The target is a DUF4404 domain-containing protein from Gammaproteobacteria, and the sequence used here may be a single domain of it. The binding site lies along two helices and the loop that joins them. The binder is a nanobody, numbered sequentially along its chain rather than by an antibody scheme. Every structure and binding effect described here is computed, and none has been measured.

Target sequence: MTEETLLERAQALRDELEKASNIDAEKSYLVGSLLSEIVVHATSDEEGEKEPAEKYSDSLRNQVAHFEADHPKIAGMIESLATMLSNLGI

Starting nanobody: QVQLVESGGGLVQAGGSLRLSCAASGSISRINDMGWYRQAPGKQRELVAAILSNGRTYYADSVKGRFTLSRDNAKNTVYLQMNSLKPEDTAVYYCNVPGLRNYWGQGTQVTVSS

The predicted pose of the binder on its target:
């Protein structure tokens, strides 16, 4: 996975959250904030100390249930990103 | 780079009011989601209120009807008007802007005495 691919997927998910009708504002905000943390982690120059204290893949996967019923596309995008991060050990 | 400056905290008696401000400055060129968290001693930080880039708002159940968020898009500033304050509102309040990078303010103390 490249840094560009992560940034593209994070932006795509942000775009879907912004345009979704009737989305819970709290859940949308919290996913957006988590995406920002993931991007900061992935773009940090501190290579030898980039191992996270908590896995971002787990944090993302915990959000899937909040969207599955009413926003299945968003839920799928979250799950896909979580799987990508899990495969990278993040 | 984006800097967030919070202001408006302080000591107030129960039933009183405070108005918090969070001004974003620096390399910010569009409307972002902005929000307020709070953290009381020994507790986890919680999202109190948020305004999304599309204007939708969120308020935690514990503050609905007492706190009002407003936004001045020209100044990239949000305000949190806090009315009917209770001792349980005592916390450090943090402004947050999630965007390409995740920005946080340094926090402003709100103390509500009984």
């Amino acid at each position: 996975m490249t840094e560009e691919t992560l940034l593209e997927r994070a932006q795509a998910l942000r775009d879907e959250l912004e345009k979704a009708s009737n989305i819970d504002a709290e859940k949308s905000y919290l996913v957006g904030s988590l995406l920002s943390e993931i991007v900061v982690h992935a773009t940090s120059d501190e290579e030898g100390e980039k191992e996270p204290a908590e896995k971002y893949s787990d944090s993302l996967r915990n959000q899937v249930a909040h969207f599955e019923a009413d926003h299945p596309k968003i839920a799928g995008m979250i799950e896909s990103l979580a799987t990508m991060l899990s495969n990278l050990g993040i | 780079q984006v800097q967030l400056v919070e202001s408006g905290g302080g000591l107030v008696q129960a039933g009183g009011s405070l108005r918090l401000s969070c001004a974003a400055s620096g390399s910010i060129s569009r409307i972002n989601d902005m929000g307020w968290y709070r953290q009381a001693p020994g507790k986890q930080r919680e999202l109190v209120a948020a305004i999304l880039s599309n204007g939708r708002t969120y308020y935690a159940d514990s503050v609905k009807g007492r706190f009002t968020l407003s936004r001045d898009n020209a100044k990239n500033t949000v305000y949190l008007q806090m009315n009917s304050l209770k001792p349980e509102d005592t916390a450090v309040y943090y402004c947050n802007v999630p965007g390409l990078r995740n920005y946080w303010g340094q926090g402003t103390q709100v103390t509500v005495s009984s």

In the starting model, the nanobody's three CDR loops and its framework residues Y37 and L47 gather around the target's Y29. CDR2 extends toward target residues I23, A25 and E26, while CDR3 reaches R14 and the stretch from S33 to V40. Each variant mutates the current lead, at first this starting design, and is compared with it.

## Variant 1: R30H/D33L

In CDR1, R30 grazes the target's E18 and D33 rests against its Y29. Would R30H/D33L disrupt binding?

Yes, predicted binding is severely disrupted, and the variant has no reliable placement on the target. Leucine may suit the edge of Y29 less well than a small polar residue, but the effect of R30H cannot be separated out. Neither mutation is kept.

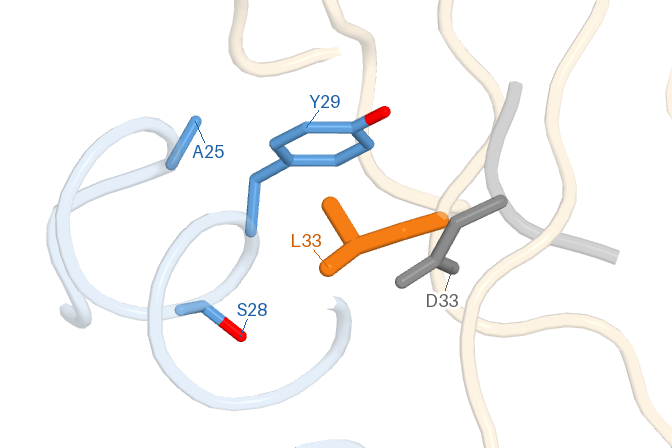
D33L near target residues A25, S28 and Y29, with the old side chain gray, the new one orange and the target's residues blue. Only one of the repeated predictions is pictured each time, with dashes for its possible hydrogen bonds; the discussion ignores those that don't recur across predictions.

## Variant 2: Y58R

Y58 in CDR2 lies against the target's A25 and E26. What is Y58R likely to do to binding?

Likely diminish it. No convincing bound arrangement emerges. Arginine could in principle pair with E26, but the result suggests that the broad, flat tyrosine ring serves this patch better than a flexible charged chain. Y58 stays.

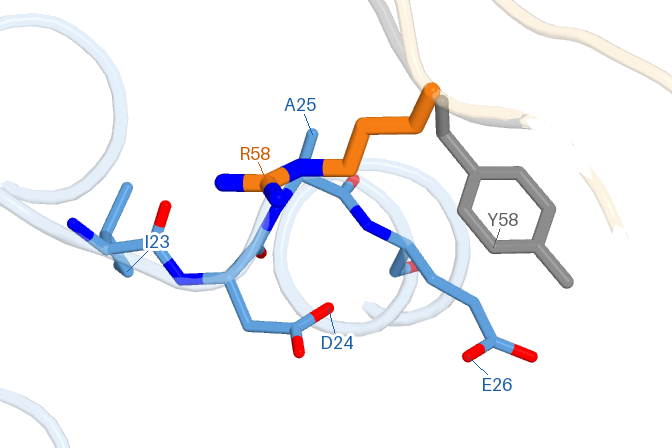
Y58R laid onto the earlier design's pose, near target residues A25 and E26.

## Variant 3: G35A

The backbone of the binder's G35 hydrogen-bonds to the target's Y29. With G35A, is binding increased, decreased or unchanged?

Decreased, according to the prediction, and the binder's position becomes uncertain. Glycine has no side chain, so even an added methyl group may crowd the space that Y29 occupies. G35 stays.

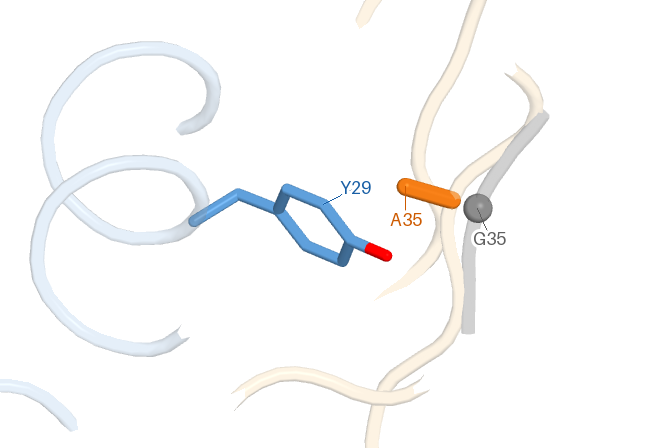
G35A laid onto the earlier design's pose, near the target's Y29.

## Variant 4: R56K

R56 in CDR2 leans on the target's I23 and hydrogen-bonds to its backbone. How does R56K rate as a modification to binding?

Neutral, most likely. Lysine keeps the hydrogen bond but gives up the packing against I23. Both side chains can donate to a backbone carbonyl, which may be why the swap matters little. The current lead is unchanged.

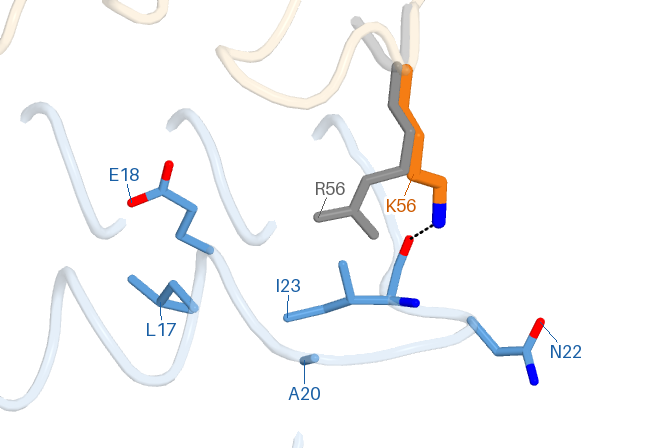
R56K near target residues A20, N22 and I23.

## Variant 5: R30K/P98S

The binder's R30 only brushes the target's E18, while P98 in CDR3 sits against the target's Y29 and S33. Gain, loss or no change from R30K/P98S?

A predicted loss, with no dependable binding geometry. R30K preserves the charge, so suspicion falls on P98S, which removes a ring that both packs and stiffens the loop. The pairing leaves that unproven, and both are dropped.

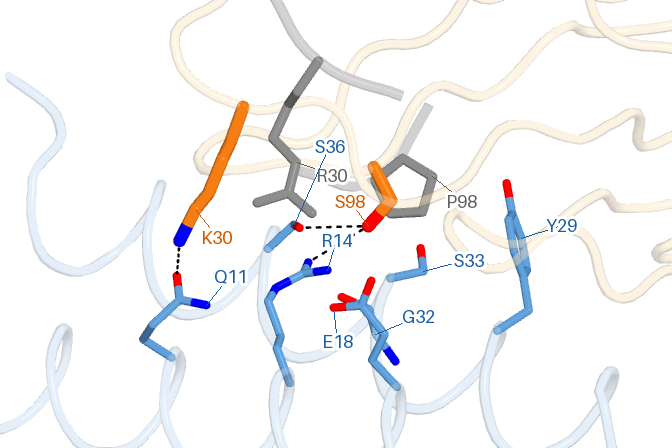
R30K/P98S near target residues E18, Y29 and S33.

## Variant 6: R56Q/N96M/G99R

The binder's R56 contacts the target's I23. In CDR3, N96 hydrogen-bonds to the target's Y29 through both backbone and side chain, and the G99 backbone bonds to the target's R14 and S36. Would R56Q/N96M/G99R disrupt binding?

No, it greatly enhances predicted binding, and this variant becomes the current lead. Q56 lies against the target's N22 and I23 and hydrogen-bonds to the backbone of each. M96 keeps its backbone bond to Y29 and trades the side-chain bond for packing. R99 retains the backbone bonds that glycine made. Elsewhere, the binder's L52 reaches the target's S28, and its N102 gives up packing against S36 while gaining hydrogen bonds to the side chain and backbone of S33.

Glutamine can both donate and accept hydrogen bonds, which plausibly suits an exposed loop backbone, and methionine offers a pliable nonpolar surface to an aromatic ring. The credit belongs to the set as a whole.

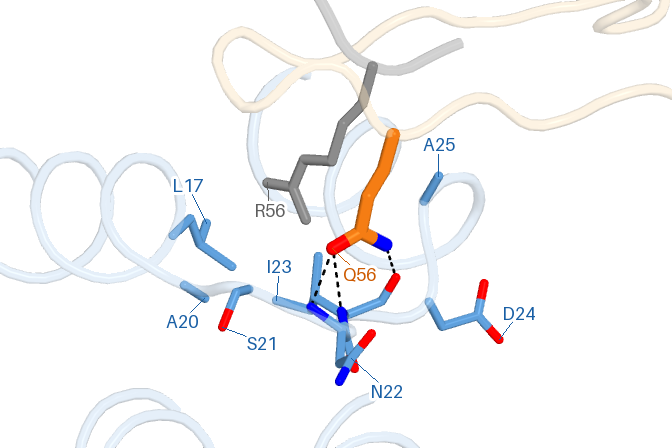
R56Q near target residues S21, N22 and I23.

## Variant 7: L100R

L100 in CDR3 makes only glancing contact with the target's S36, V39 and V40. What is L100R likely to do to binding?

Likely nothing. Arginine skims the same residues just as lightly, suggesting that leucine is not a hydrophobic anchor here. The current lead keeps L100.

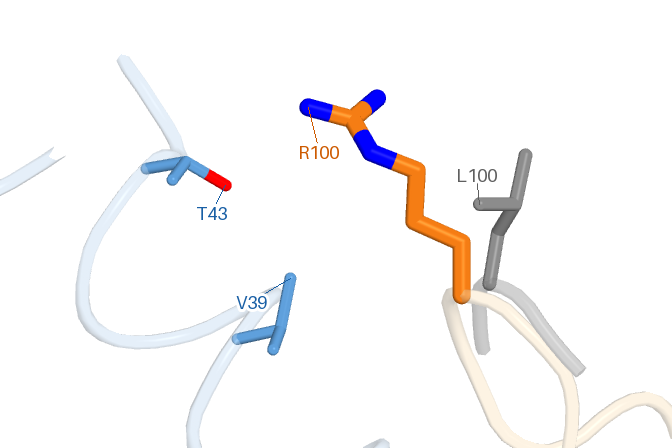
L100R near target residues V39 and T43.

## Variant 8: P98A/N102S

The binder's P98 rests on the target's Y29, G32 and S33, and its N102 touches and hydrogen-bonds to that same serine. With P98A/N102S, is binding increased, decreased or unchanged?

Sharply decreased in the prediction, which offers no trustworthy complex. Alanine lacks proline's rigidity, and serine may be too short to make asparagine's bonds. Either could loosen the hold around the target's S33, and neither is kept.

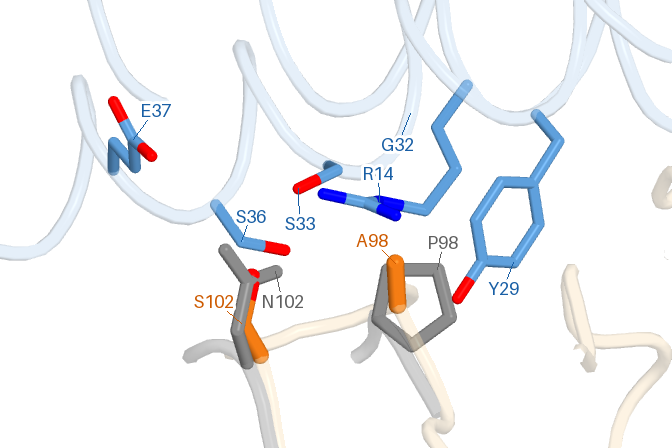
P98A/N102S laid onto the earlier design's pose, near target residues Y29, G32, S33 and S36.

## Variant 9: L100Q

The binder's L100 still sits at the fringe of the target's S36, V39 and V40. How does L100Q rate as a modification to binding?

Very harmful, most likely, and the binder no longer settles into a clear position. The contacts do not explain this: leucine hardly engages the target, and arginine is tolerated in its place. The mutation is dropped.

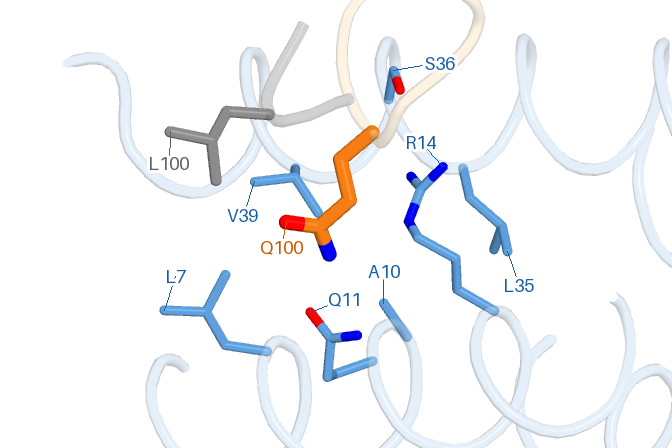
L100Q laid onto the earlier design's pose, near target residues S36 and V39.

## Variant 10: N54R

N54 in CDR2 hydrogen-bonds to the backbone of the target's A20. Gain, loss or no change from N54R?

A large predicted loss, leaving the bound arrangement in doubt. A short amide seems well matched to the distance to this loop, whereas arginine may overshoot or crowd it. N54 stays.

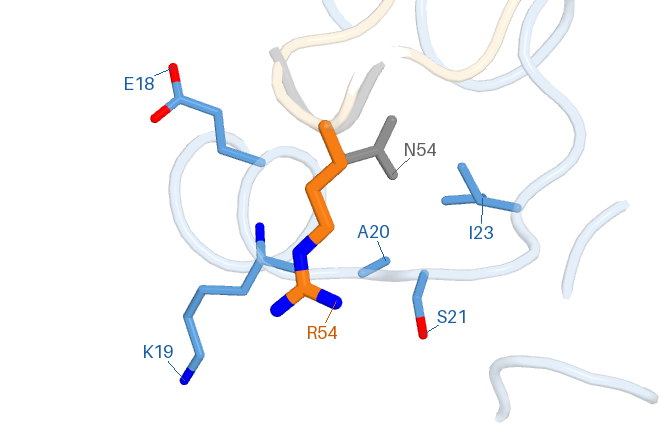
N54R laid onto the earlier design's pose, near target residues K19, A20 and S21.

## Variant 11: I31H

I31 in CDR1 has no persistent contact with the target. Would I31H disrupt binding?

No, it enhances predicted binding, and H31 joins the current lead. Histidine makes no steady contact either, so the interface does not account for the gain. An indirect effect on the shape of CDR1 is possible.

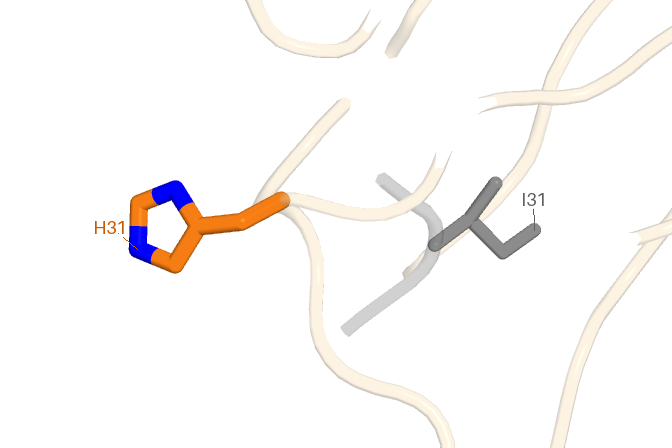
I31H with the old binder laid onto the new pose, and no target residue close enough to be drawn.

## Variant 12: S53R/N54I/R99M

The binder's S53 grazes the target's E18, N54 bonds to the backbone of the target's A20, and the R99 backbone bonds to the target's R14 and S36. What is S53R/N54I/R99M likely to do to binding?

Likely diminish it greatly. The binder shifts on the target. R53 meets E18 in a salt bridge and M99 preserves the backbone bonds, but I54, whose side chain cannot hydrogen-bond, loses steady contact. Losing the link to A20 would fit the N54R result, though any of these mutations could contribute. The new salt bridge does not rescue the set, which is discarded.

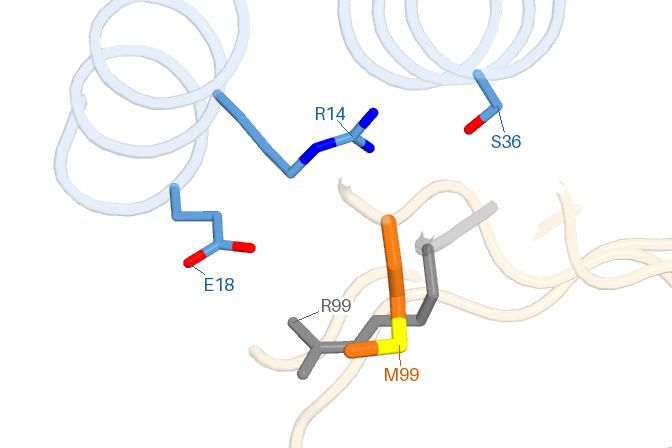
R99M near target residues R14, E18 and S36.

## Variant 13: M34V/R99S

M34 in CDR1 has only slight contact with the target's Y29, and the binder's R99 holds the target's R14 and S36 through its backbone. With M34V/R99S, is binding increased, decreased or unchanged?

Strongly decreased, by prediction. V34 remains marginal to Y29, while S99 keeps the bond to S36 and loses the one to R14. The binder's N102 lets go of the target's S33 and rests on S36, and M96 picks up contact with S33. These changes suggest that CDR3 has settled less favorably. The pair is not kept.

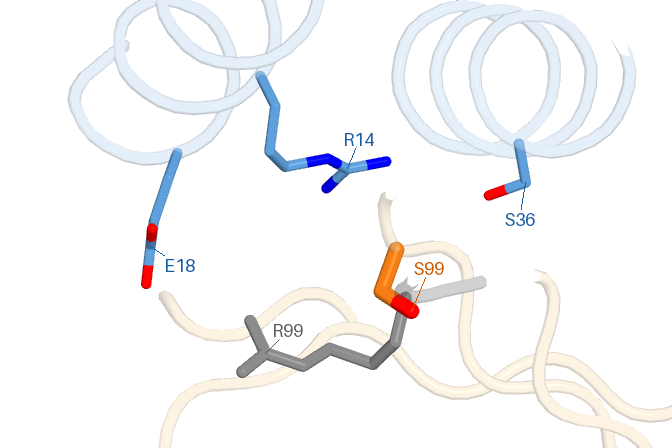
R99S near target residues R14, E18 and S36.

## Variant 14: L52W/R99F

L52 in CDR2 nestles against the target's A25, S28 and Y29, and the binder's R99 makes its backbone bonds to R14 and S36. How does L52W/R99F rate as a modification to binding?

Very harmful, most likely, with no credible placement of the binder. Tryptophan may be too large for the space leucine fills, and phenylalanine may disturb CDR3. Their effects cannot be told apart, and both are dropped.

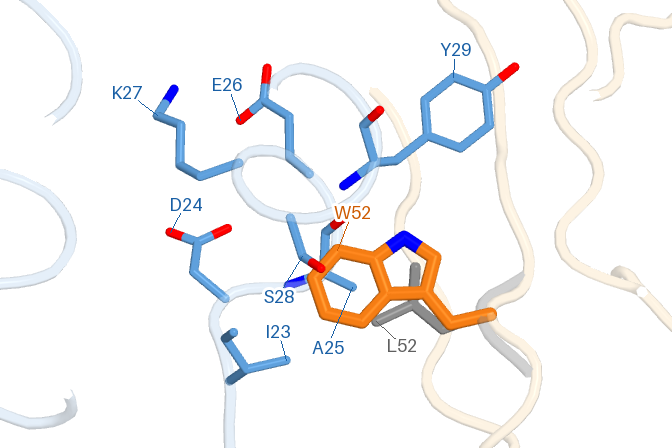
L52W laid onto the earlier design's pose, near target residues A25, S28 and Y29.

## Variant 15: A50F/P98N/R99N

The binder's A50 touches the target's Y29. Its P98 lies against Y29, G32 and S33 and makes a backbone bond to R14, while the R99 backbone bonds to R14 and S36. Gain, loss or no change from A50F/P98N/R99N?

A large predicted loss, and the complex cannot be placed with confidence. Phenylalanine could intrude on the room Y29 needs, while the asparagines may relax the loop that presents those backbone bonds. No single cause is established, and the current lead stands.

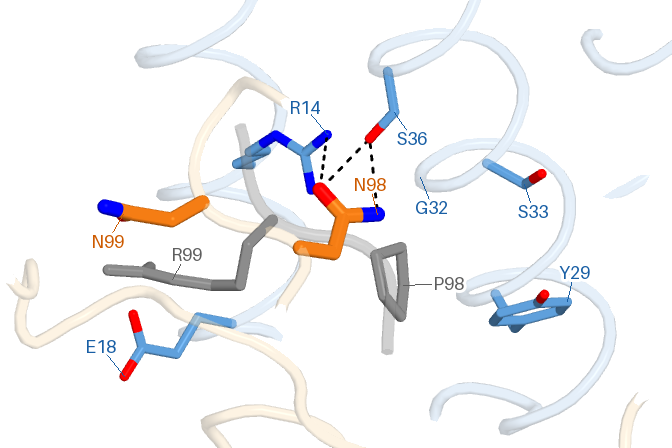
P98N/R99N near target residues R14, Y29, S33 and S36.

## Variant 16: M34V/L100D

The binder's M34 brushes the target's Y29, and L100 skims the target's S36, V39 and V40. Would M34V/L100D disrupt binding?

No, predicted binding improves, and both mutations enter the current lead. V34 and D100 make the same faint contacts as their predecessors, so the reason is unclear. Since M34V appears in both this variant and M34V/R99S, that earlier loss more plausibly traces to R99S. Which mutation supplies the present gain remains open.

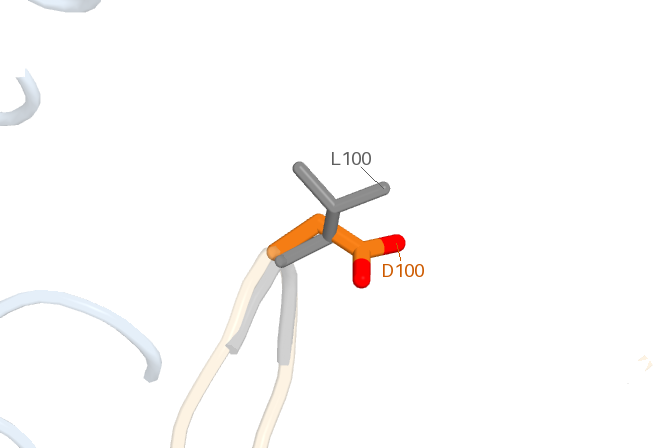
L100D, with no target residue close enough to be drawn.

## Variant 17: D33E/Y58E/M96D

The binder's D33 and M96 both lie against the target's Y29, to which M96 also makes a backbone bond. Y58 covers the target's A25 and E26. What is D33E/Y58E/M96D likely to do to binding?

Likely diminish it severely. The binder adopts a different pose, in which its E33 forms a salt bridge with the target's R14, hydrogen-bonds to S36 and touches Y29, G32 and S33. E58 retains only A25, and D96 still touches Y29 but bonds through its side chain instead of its backbone. Repulsion between E58 and the target's E26, or the cost of burying a charge beside Y29, may outweigh the new contacts. None of these mutations is kept.

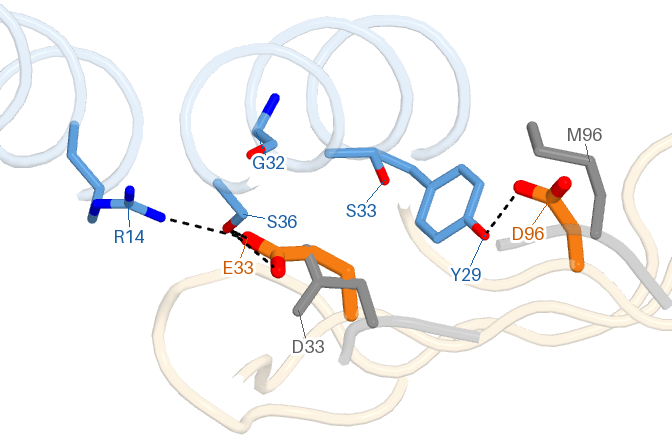
D33E/M96D with the old binder laid onto the new pose, near target residues R14, Y29, S33 and S36.

## Variant 18: D33N

The binder's D33 rests against the target's Y29. With D33N, is binding increased, decreased or unchanged?

Essentially unchanged in the prediction. Asparagine meets Y29 in the same way, although the binder's L52 slips off the target's S28. A compact polar shape appears to matter more here than the negative charge. The current lead keeps D33.

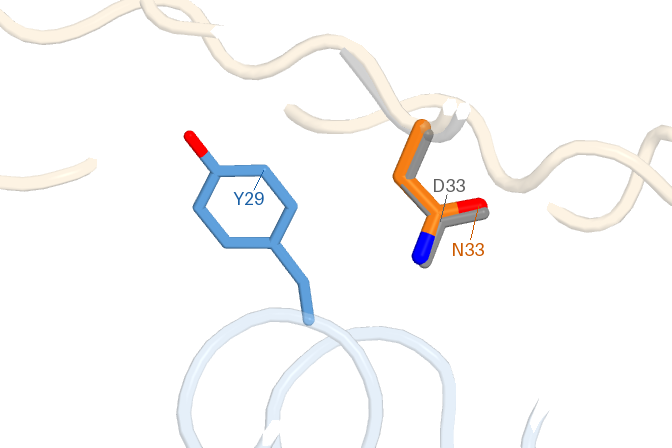
D33N beside the target's Y29.

## Variant 19: L52H/D100E/R101L

The binder's L52 sits against the target's A25, S28 and Y29. In CDR3, D100 lightly touches the target's S36, V39 and V40, and R101 grazes S36 and V40. How does L52H/D100E/R101L rate as a modification to binding?

Very harmful, most likely, and no reliable complex emerges. A polar ring may fit poorly where leucine meets Y29, but L100Q shows that peripheral CDR3 mutations can also be costly. The set is discarded.

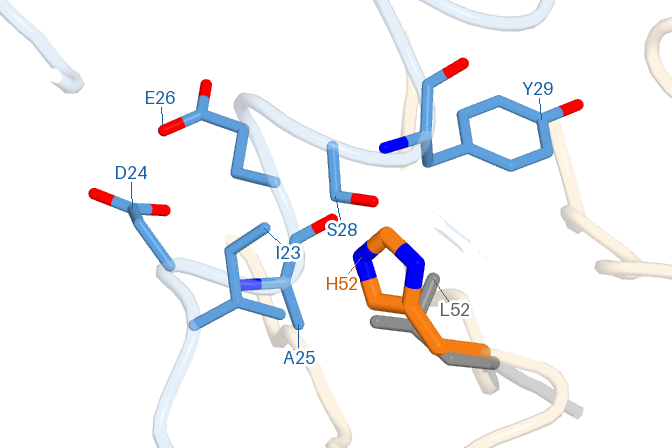
L52H laid onto the earlier design's pose, near target residues A25, S28 and Y29.

## What the target wants

The best design overall is variant 16, which carries I31H/M34V/R56Q/N96M/G99R/L100D. Its predicted binding is far better than that of the starting nanobody, and its interface is modelled with confidence.

Final nanobody: QVQLVESGGGLVQAGGSLRLSCAASGSISRHNDVGWYRQAPGKQRELVAAILSNGQTYYADSVKGRFTLSRDNAKNTVYLQMNSLKPEDTAVYYCMVPRDRNYWGQGTQVTVSS

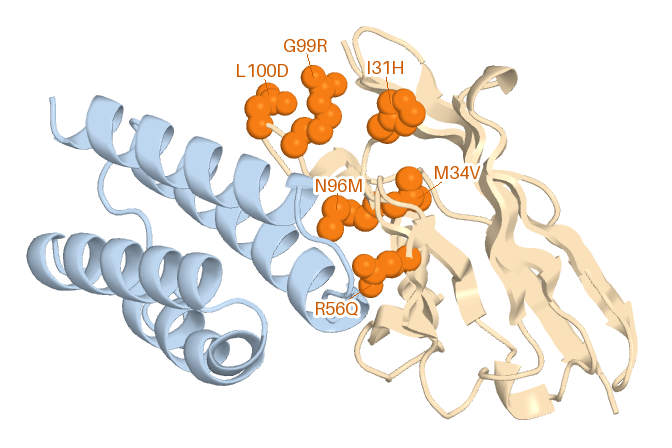
The whole final complex, with the target pale blue, the binder pale orange and the side chains that differ from the start as orange spheres.

Above all, the predictions favor a snug enclosure for the target's Y29. The binder builds it from Y37, L47, A50, L52, M96 and P98, with a small polar residue, aspartate or asparagine, at position 33. Glycine is preferred over alanine at 35, and variants that include bulkier residues at 50 or 52 fare badly.

Along the target's loop from A20 to I23, the predictions favor neutral amides, the binder's N54 and Q56, that hydrogen-bond to exposed backbone. Beside them, the aromatic Y58 covers the target's A25 and E26. In CDR3, they favor P98 against the target's G32 and S33, N102 bonded to S33, and R99 presenting its backbone to R14 and S36. Every variant that replaces P98 or R99 is predicted to bind worse, though always alongside other mutations. The binder's H31, V34 and D100 are worth retaining even though contacts do not explain their benefit.

The predictions argue against crowding Y29, loosening CDR3, and putting charged side chains at binder positions 54 or 58. They also give no support to pursuing salt bridges with the target's R14 or E18 at the expense of the existing fit.